Side-chain swaps in a minibinder against an alphaproteobacterial baseplate protein

The binder covered a long surface on a baseplate protein from Alphaproteobacteria, running from loops rich in hydrophobic residues, across a tryptophan-bearing helix, to strands and a loop carrying a glutamate. Structures and effects were computed, not measured, with each effect based on how a predicted interface scored.

Target sequence: MTGSRKFLGSGLAFPLRVTPRGGIETASEERLVQQSIWVILSTAKGEMQRNPRFGCGIHDLVFTNNIPANRAQIAHQVRAALLEWERRIDLVDVRVEQGEAPNQLLIGIDYRLRANHAYGNLVYPFHLFDQGGSSRAA

Starting binder: NEDIDFLKKLIKILKRNIKNIKKSIKYLKKNGGSKKSIKILEESILIFESLVDLAESYLKEMQ

The 63-residue binder formed two helices joined by a loop. Each mutant was made from, and compared with, the working design, meaning the best one so far. All swaps were in the binder.

1. The swap p.Leu41Asn replaced a second-helix leucine that rested against target Pro125. The mutant scored above the starting binder and became the working design. Asn41 hydrogen-bonded to target Gln104, suggesting that a short amide suited this polar spot. Other contacts also shifted, with binder Asn20 reaching target His127 and binder Ile40 reaching target Leu106.

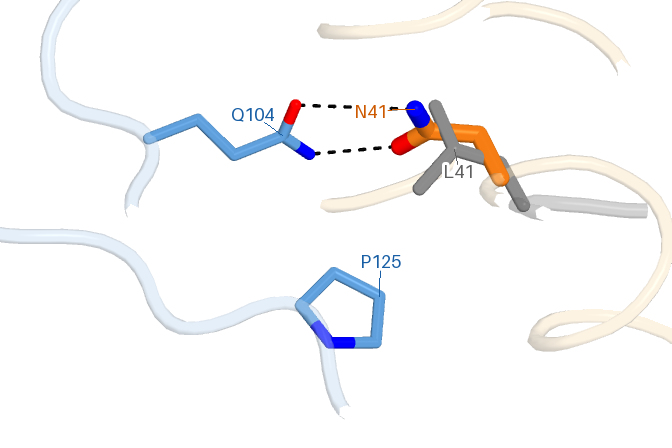
The p.Leu41Asn swap, with the old side chain gray, the new one orange, and target Gln104 and Pro125 blue. Here and below, any dashes link polar atoms that lie close in one sampled model; the text counts only contacts that most of the models share.

2. In the first helix, p.Arg16Gln replaced an arginine salt-bridged to target Glu47. This mutant scored above the working design and was carried forward. Gln16 had no stable target partner, and binder Ile13 lost contact with target Thr43. The salt bridge appeared dispensable, but the contacts did not explain the gain.

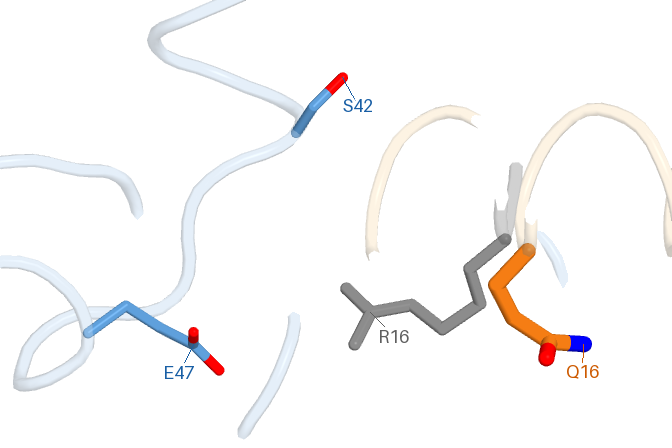
The p.Arg16Gln swap beside target Ser42 and Glu47.

3. Two first-helix swaps, p.Phe6Asn and p.Leu7Trp, changed a ring lying against target Thr43 and Met48 and a leucine grazing target Leu12. The pair scored below the working design and was dropped. Asn6 touched target Phe7 and Met48 and hydrogen-bonded to the Gln49 backbone, while Trp7 met target Phe7 and Phe14. These contacts may not have repaid the loss of the ring, although neither swap was tested alone.

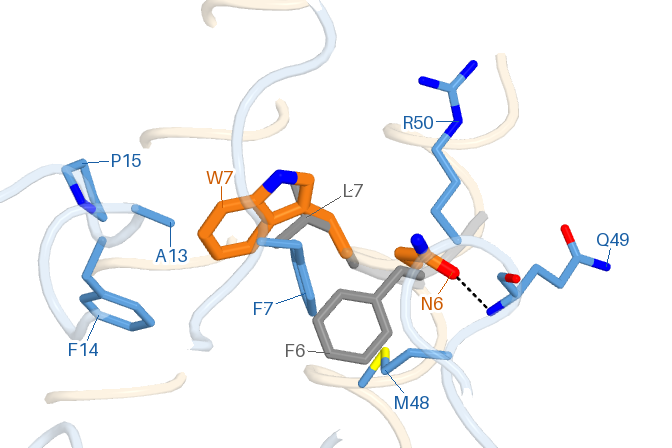
The p.Phe6Asn and p.Leu7Trp swaps with target Phe7, Phe14, Met48 and Gln49.

4. In the second helix, p.Ser44Ala and p.Ile47Thr altered residues touching target Pro125 and Trp38, respectively. Together they scored above the working design, and both were kept. Each new residue retained the same partner, so the contacts offered no explanation. Alanine's preference for helices may have helped, but the two contributions could not be separated.

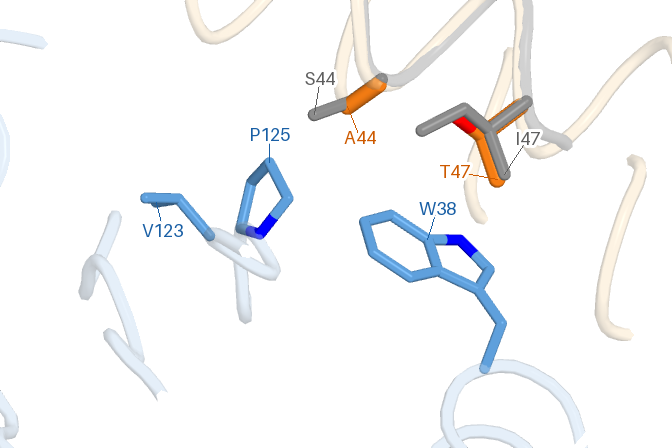
The p.Ser44Ala and p.Ile47Thr swaps with target Trp38, Val123 and Pro125.

5. With p.Asn41Lys, lysine replaced the amide bonded to target Gln104. The result fell far below the working design, and Asn41 stayed. The mutant could not be placed reliably on the target, leaving its contacts unknown. A long, charged side chain may have fitted poorly where the short amide had sat.

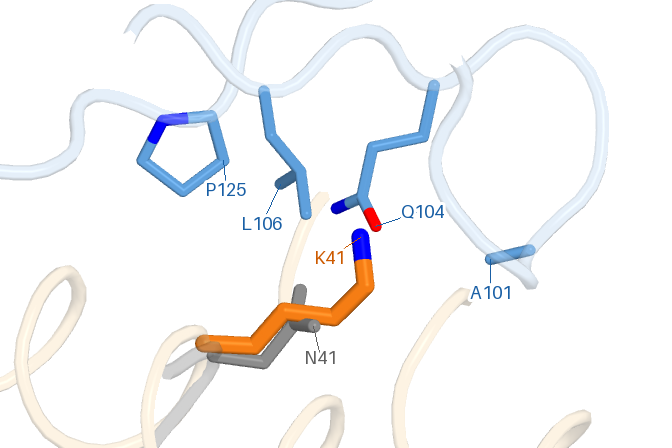
The p.Asn41Lys mutant laid onto the earlier pose, near target Gln104, Leu106 and Pro125.

6. The swap p.Leu51Met changed a second-helix leucine nestled against target Gln35 and Trp38. It scored far below the working design and was discarded. Methionine kept both partners, so lost contacts did not account for the drop. Branched leucine possibly filled this site better than a longer, more flexible chain.

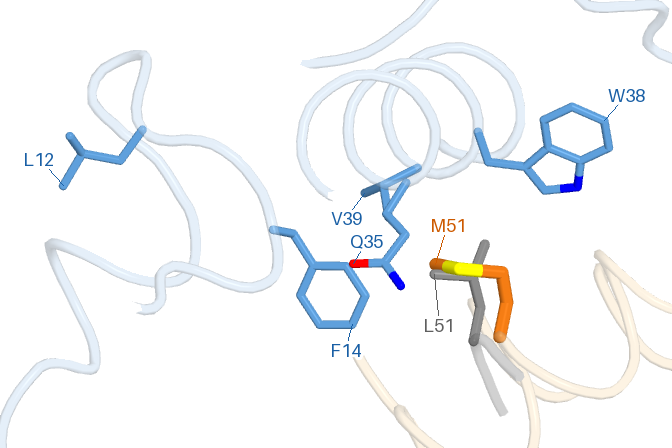
The p.Leu51Met swap near target Gln35, Trp38 and Val39.

7. The second-helix pair p.Phe48Leu and p.Leu54Asn replaced a ring contacting target Trp38 and Tyr124 and a leucine contacting target Phe14. Scoring below the working design, this mutant was set aside. Leu48 retained only Trp38, and Asn54 merely brushed target Pro15 and Gln35. Reduced packing against target aromatic rings was a likely cause, through either swap or both.

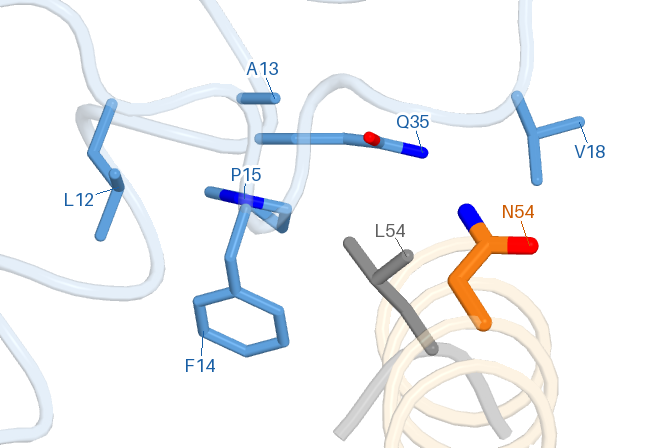
The p.Leu54Asn swap near target Phe14, Pro15 and Gln35.

8. The swaps p.Ser34His and p.Asn41Gln changed the loop serine, which held target Glu100 through backbone and side-chain hydrogen bonds, and the asparagine bonded to target Gln104. The mutant came in far below the working design and was not kept. The binder shifted, His34 found no lasting partner, and Gln41 lay against target Trp38. Losing both polar anchors probably mattered, although neither swap could be blamed individually.

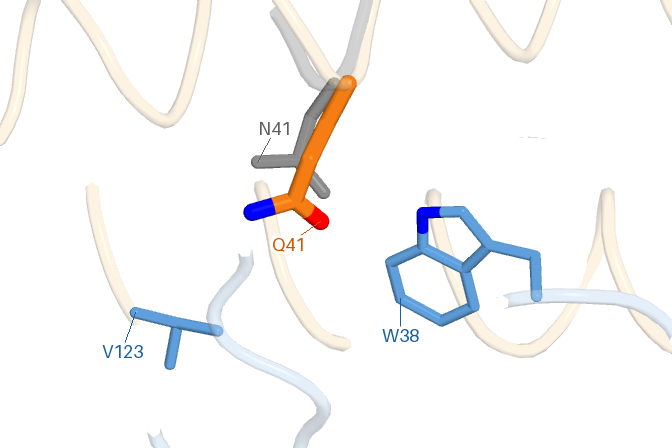
The p.Asn41Gln swap near target Trp38 and Val123, with the old binder laid onto the new pose.

9. At the binder's amino terminus, p.Asn1Glu replaced a residue with no consistent target contact. This mutant scored far below the working design and was rejected. Glu1 also lacked a partner, and binder Phe6 lost contact with target Leu8. That small change did not explain so large a drop.

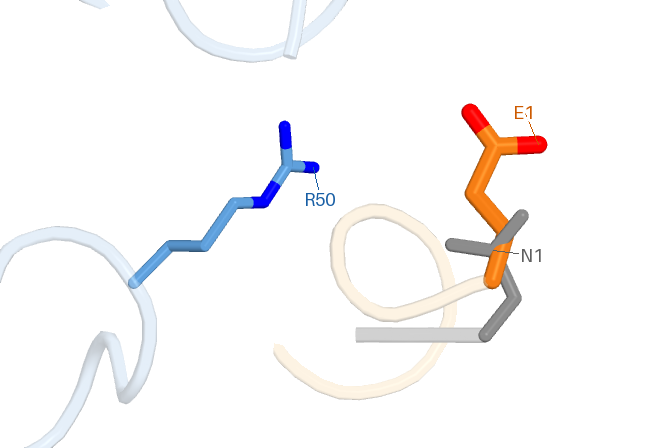
The p.Asn1Glu swap with target Arg50.

10. The pair p.Leu7Val and p.Ser34Thr altered a leucine touching target Phe7 and the serine bonded to target Glu100. It scored about level with the working design, which stayed unchanged. Val7 made no steady contact, whereas Thr34 kept both hydrogen bonds and also leaned against Glu100. Threonine's hydroxyl apparently stood in for serine's, though opposing effects of the two swaps remained possible.

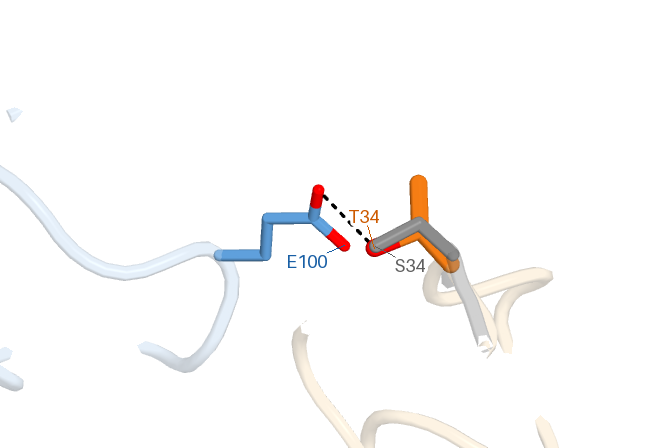
The p.Ser34Thr swap beside target Glu100.

11. Near the end of the second helix, p.Tyr58Val replaced a tyrosine resting on target Phe7. The mutant scored roughly the same as the working design and was not adopted. Valine still reached Phe7, suggesting that this contact did not require an aromatic binder residue.

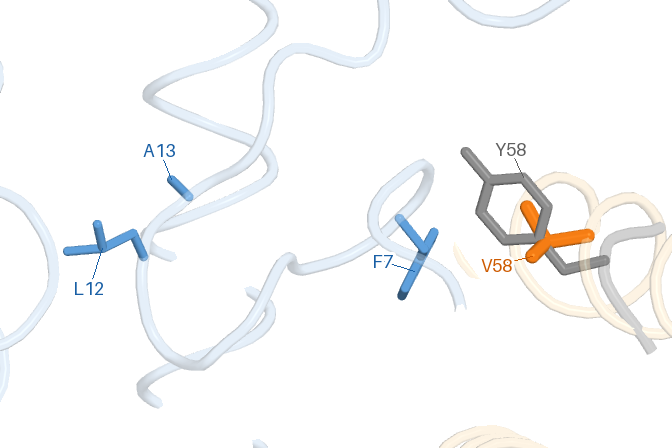
The p.Tyr58Val swap with target Phe7, Leu12 and Ala13.

12. The swap p.Tyr58Trp put a larger ring in place of the same tyrosine on target Phe7. It scored on a par with the working design, and tyrosine stayed. Trp58 instead contacted target Leu12, Pro15 and Leu16. This hydrophobic stretch seemed to accommodate side chains of quite different sizes.

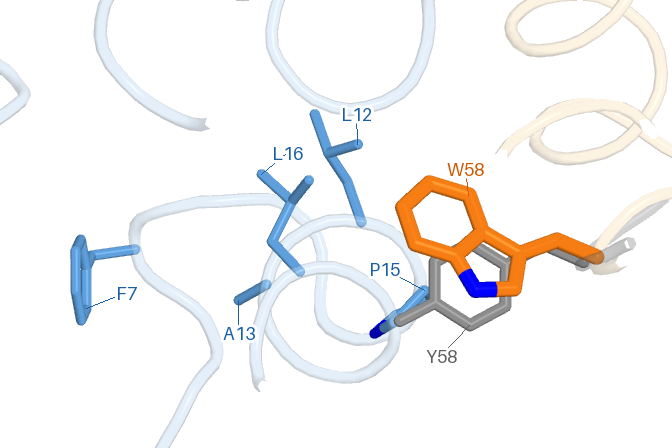
The p.Tyr58Trp swap with target Phe7, Leu12, Pro15 and Leu16.

13. Together, p.Phe6Trp and p.Leu54Met replaced the ring set among target Leu8, Thr43 and Met48 and the leucine on target Phe14. The combination scored below the working design and was dropped. Trp6 touched target Val39 and Met48, while Met54 only skimmed target Gln35. Both positions remained hydrophobic, so a poorer fit in shape at either was plausible.

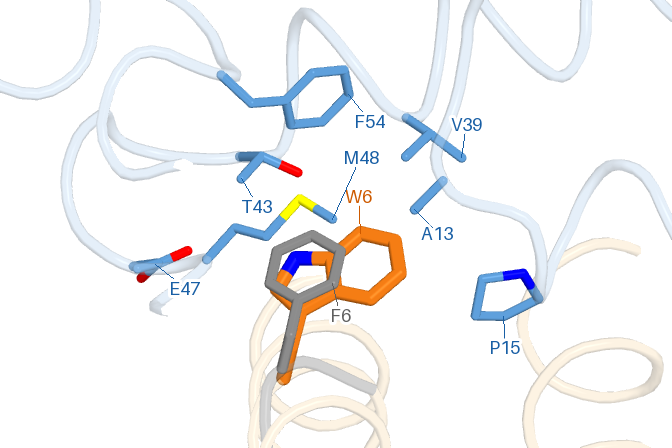
The p.Phe6Trp swap near target Val39, Thr43 and Met48.

14. In the first helix, p.Leu14Gln changed a leucine in marginal contact with target Ser42. The mutant ended below the working design and was not retained. Gln14 hydrogen-bonded to Ser42, but binder Phe6 lost target Leu8 and Thr43. The new bond may not have offset that lost packing or the cost of removing water from an amide.

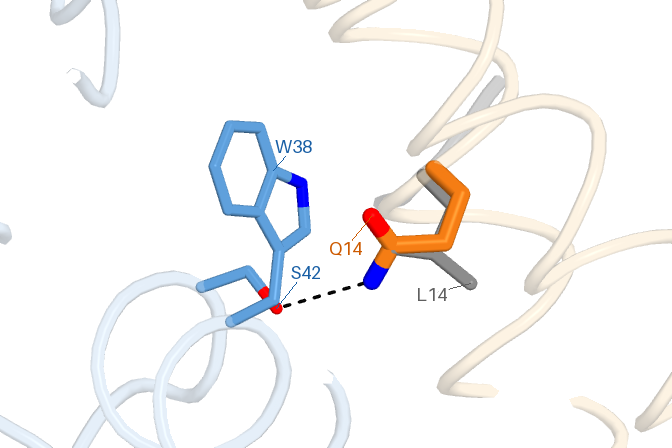
The p.Leu14Gln swap beside target Trp38 and Ser42.

15. The single swap p.Phe6Val replaced the ring contacting target Leu8, Thr43 and Met48. It scored below the working design, so phenylalanine remained. Val6 kept only Met48, although binder Lys9 and Ile13 gained contacts with target Glu47. Valine was probably too small to span the site.

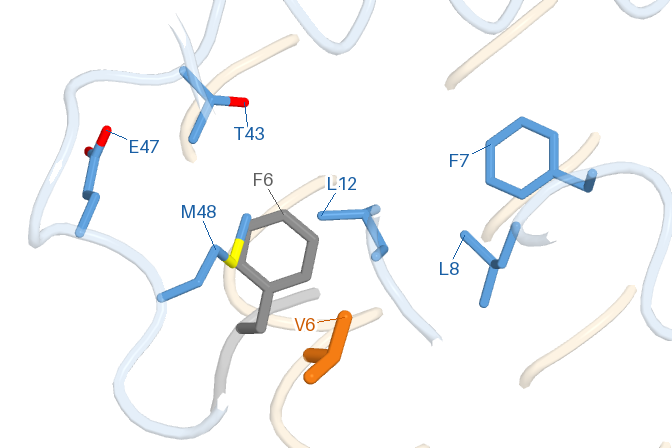
The p.Phe6Val swap with target Leu8, Thr43, Glu47 and Met48.

16. With p.Phe6Leu, leucine took the place of that ring among target Leu8, Thr43 and Met48. This mutant scored far below the working design and was discarded. Leu6 held only Met48, and binder Asp3 lost its salt bridge to target Arg50. Incomplete filling of the site was again likely, and the lost bridge may have deepened the drop.

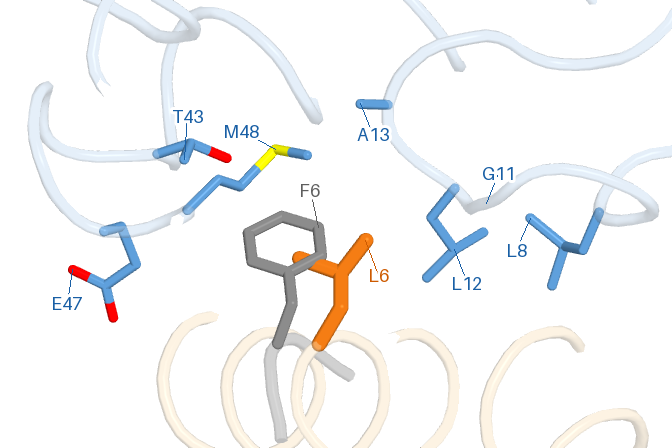
The p.Phe6Leu swap with target Leu8, Thr43 and Met48.

The best design was mutant 4, which carried p.Arg16Gln, p.Leu41Asn, p.Ser44Ala and p.Ile47Thr. It scored far above the starting binder, and its interface was predicted with confidence.

Final binder: NEDIDFLKKLIKILKQNIKNIKKSIKYLKKNGGSKKSIKINEEAILTFESLVDLAESYLKEMQ

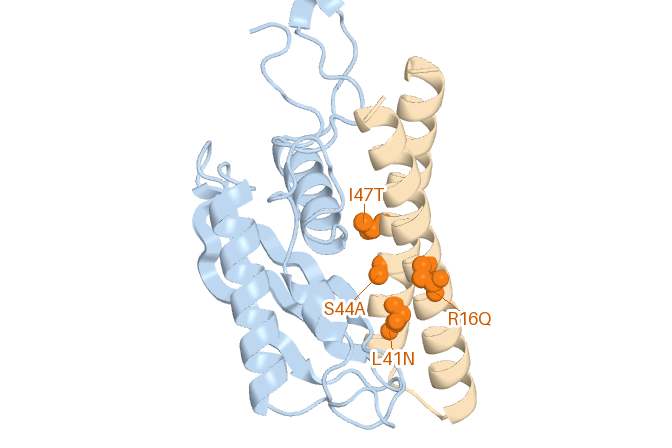
The final complex, with the target pale blue, the binder pale orange, and side chains differing from the start as orange spheres.

Overall, the predictions favored closely fitted hydrophobic packing at one end of the binder and short hydrogen-bonding side chains at the other. They preferred phenylalanine at binder position 6, spanning target Leu8, Thr43 and Met48, and leucine at 51, against target Gln35 and Trp38. Paired swaps gave weaker support for binder Phe48 on target Trp38 and Tyr124, and for binder Leu54 on target Phe14. At the polar end, they favored asparagine at 41 for target Gln104 and accepted serine or threonine at 34 for target Glu100. Binder Ala44 and Thr47 were favored as a pair, and glutamine was preferred to arginine at 16, while position 58 tolerated valine, tyrosine or tryptophan. The changes to avoid, by these predictions, were aliphatic residues at 6, methionine at 51, longer polar chains at 41, glutamine at 14 and glutamate at 1.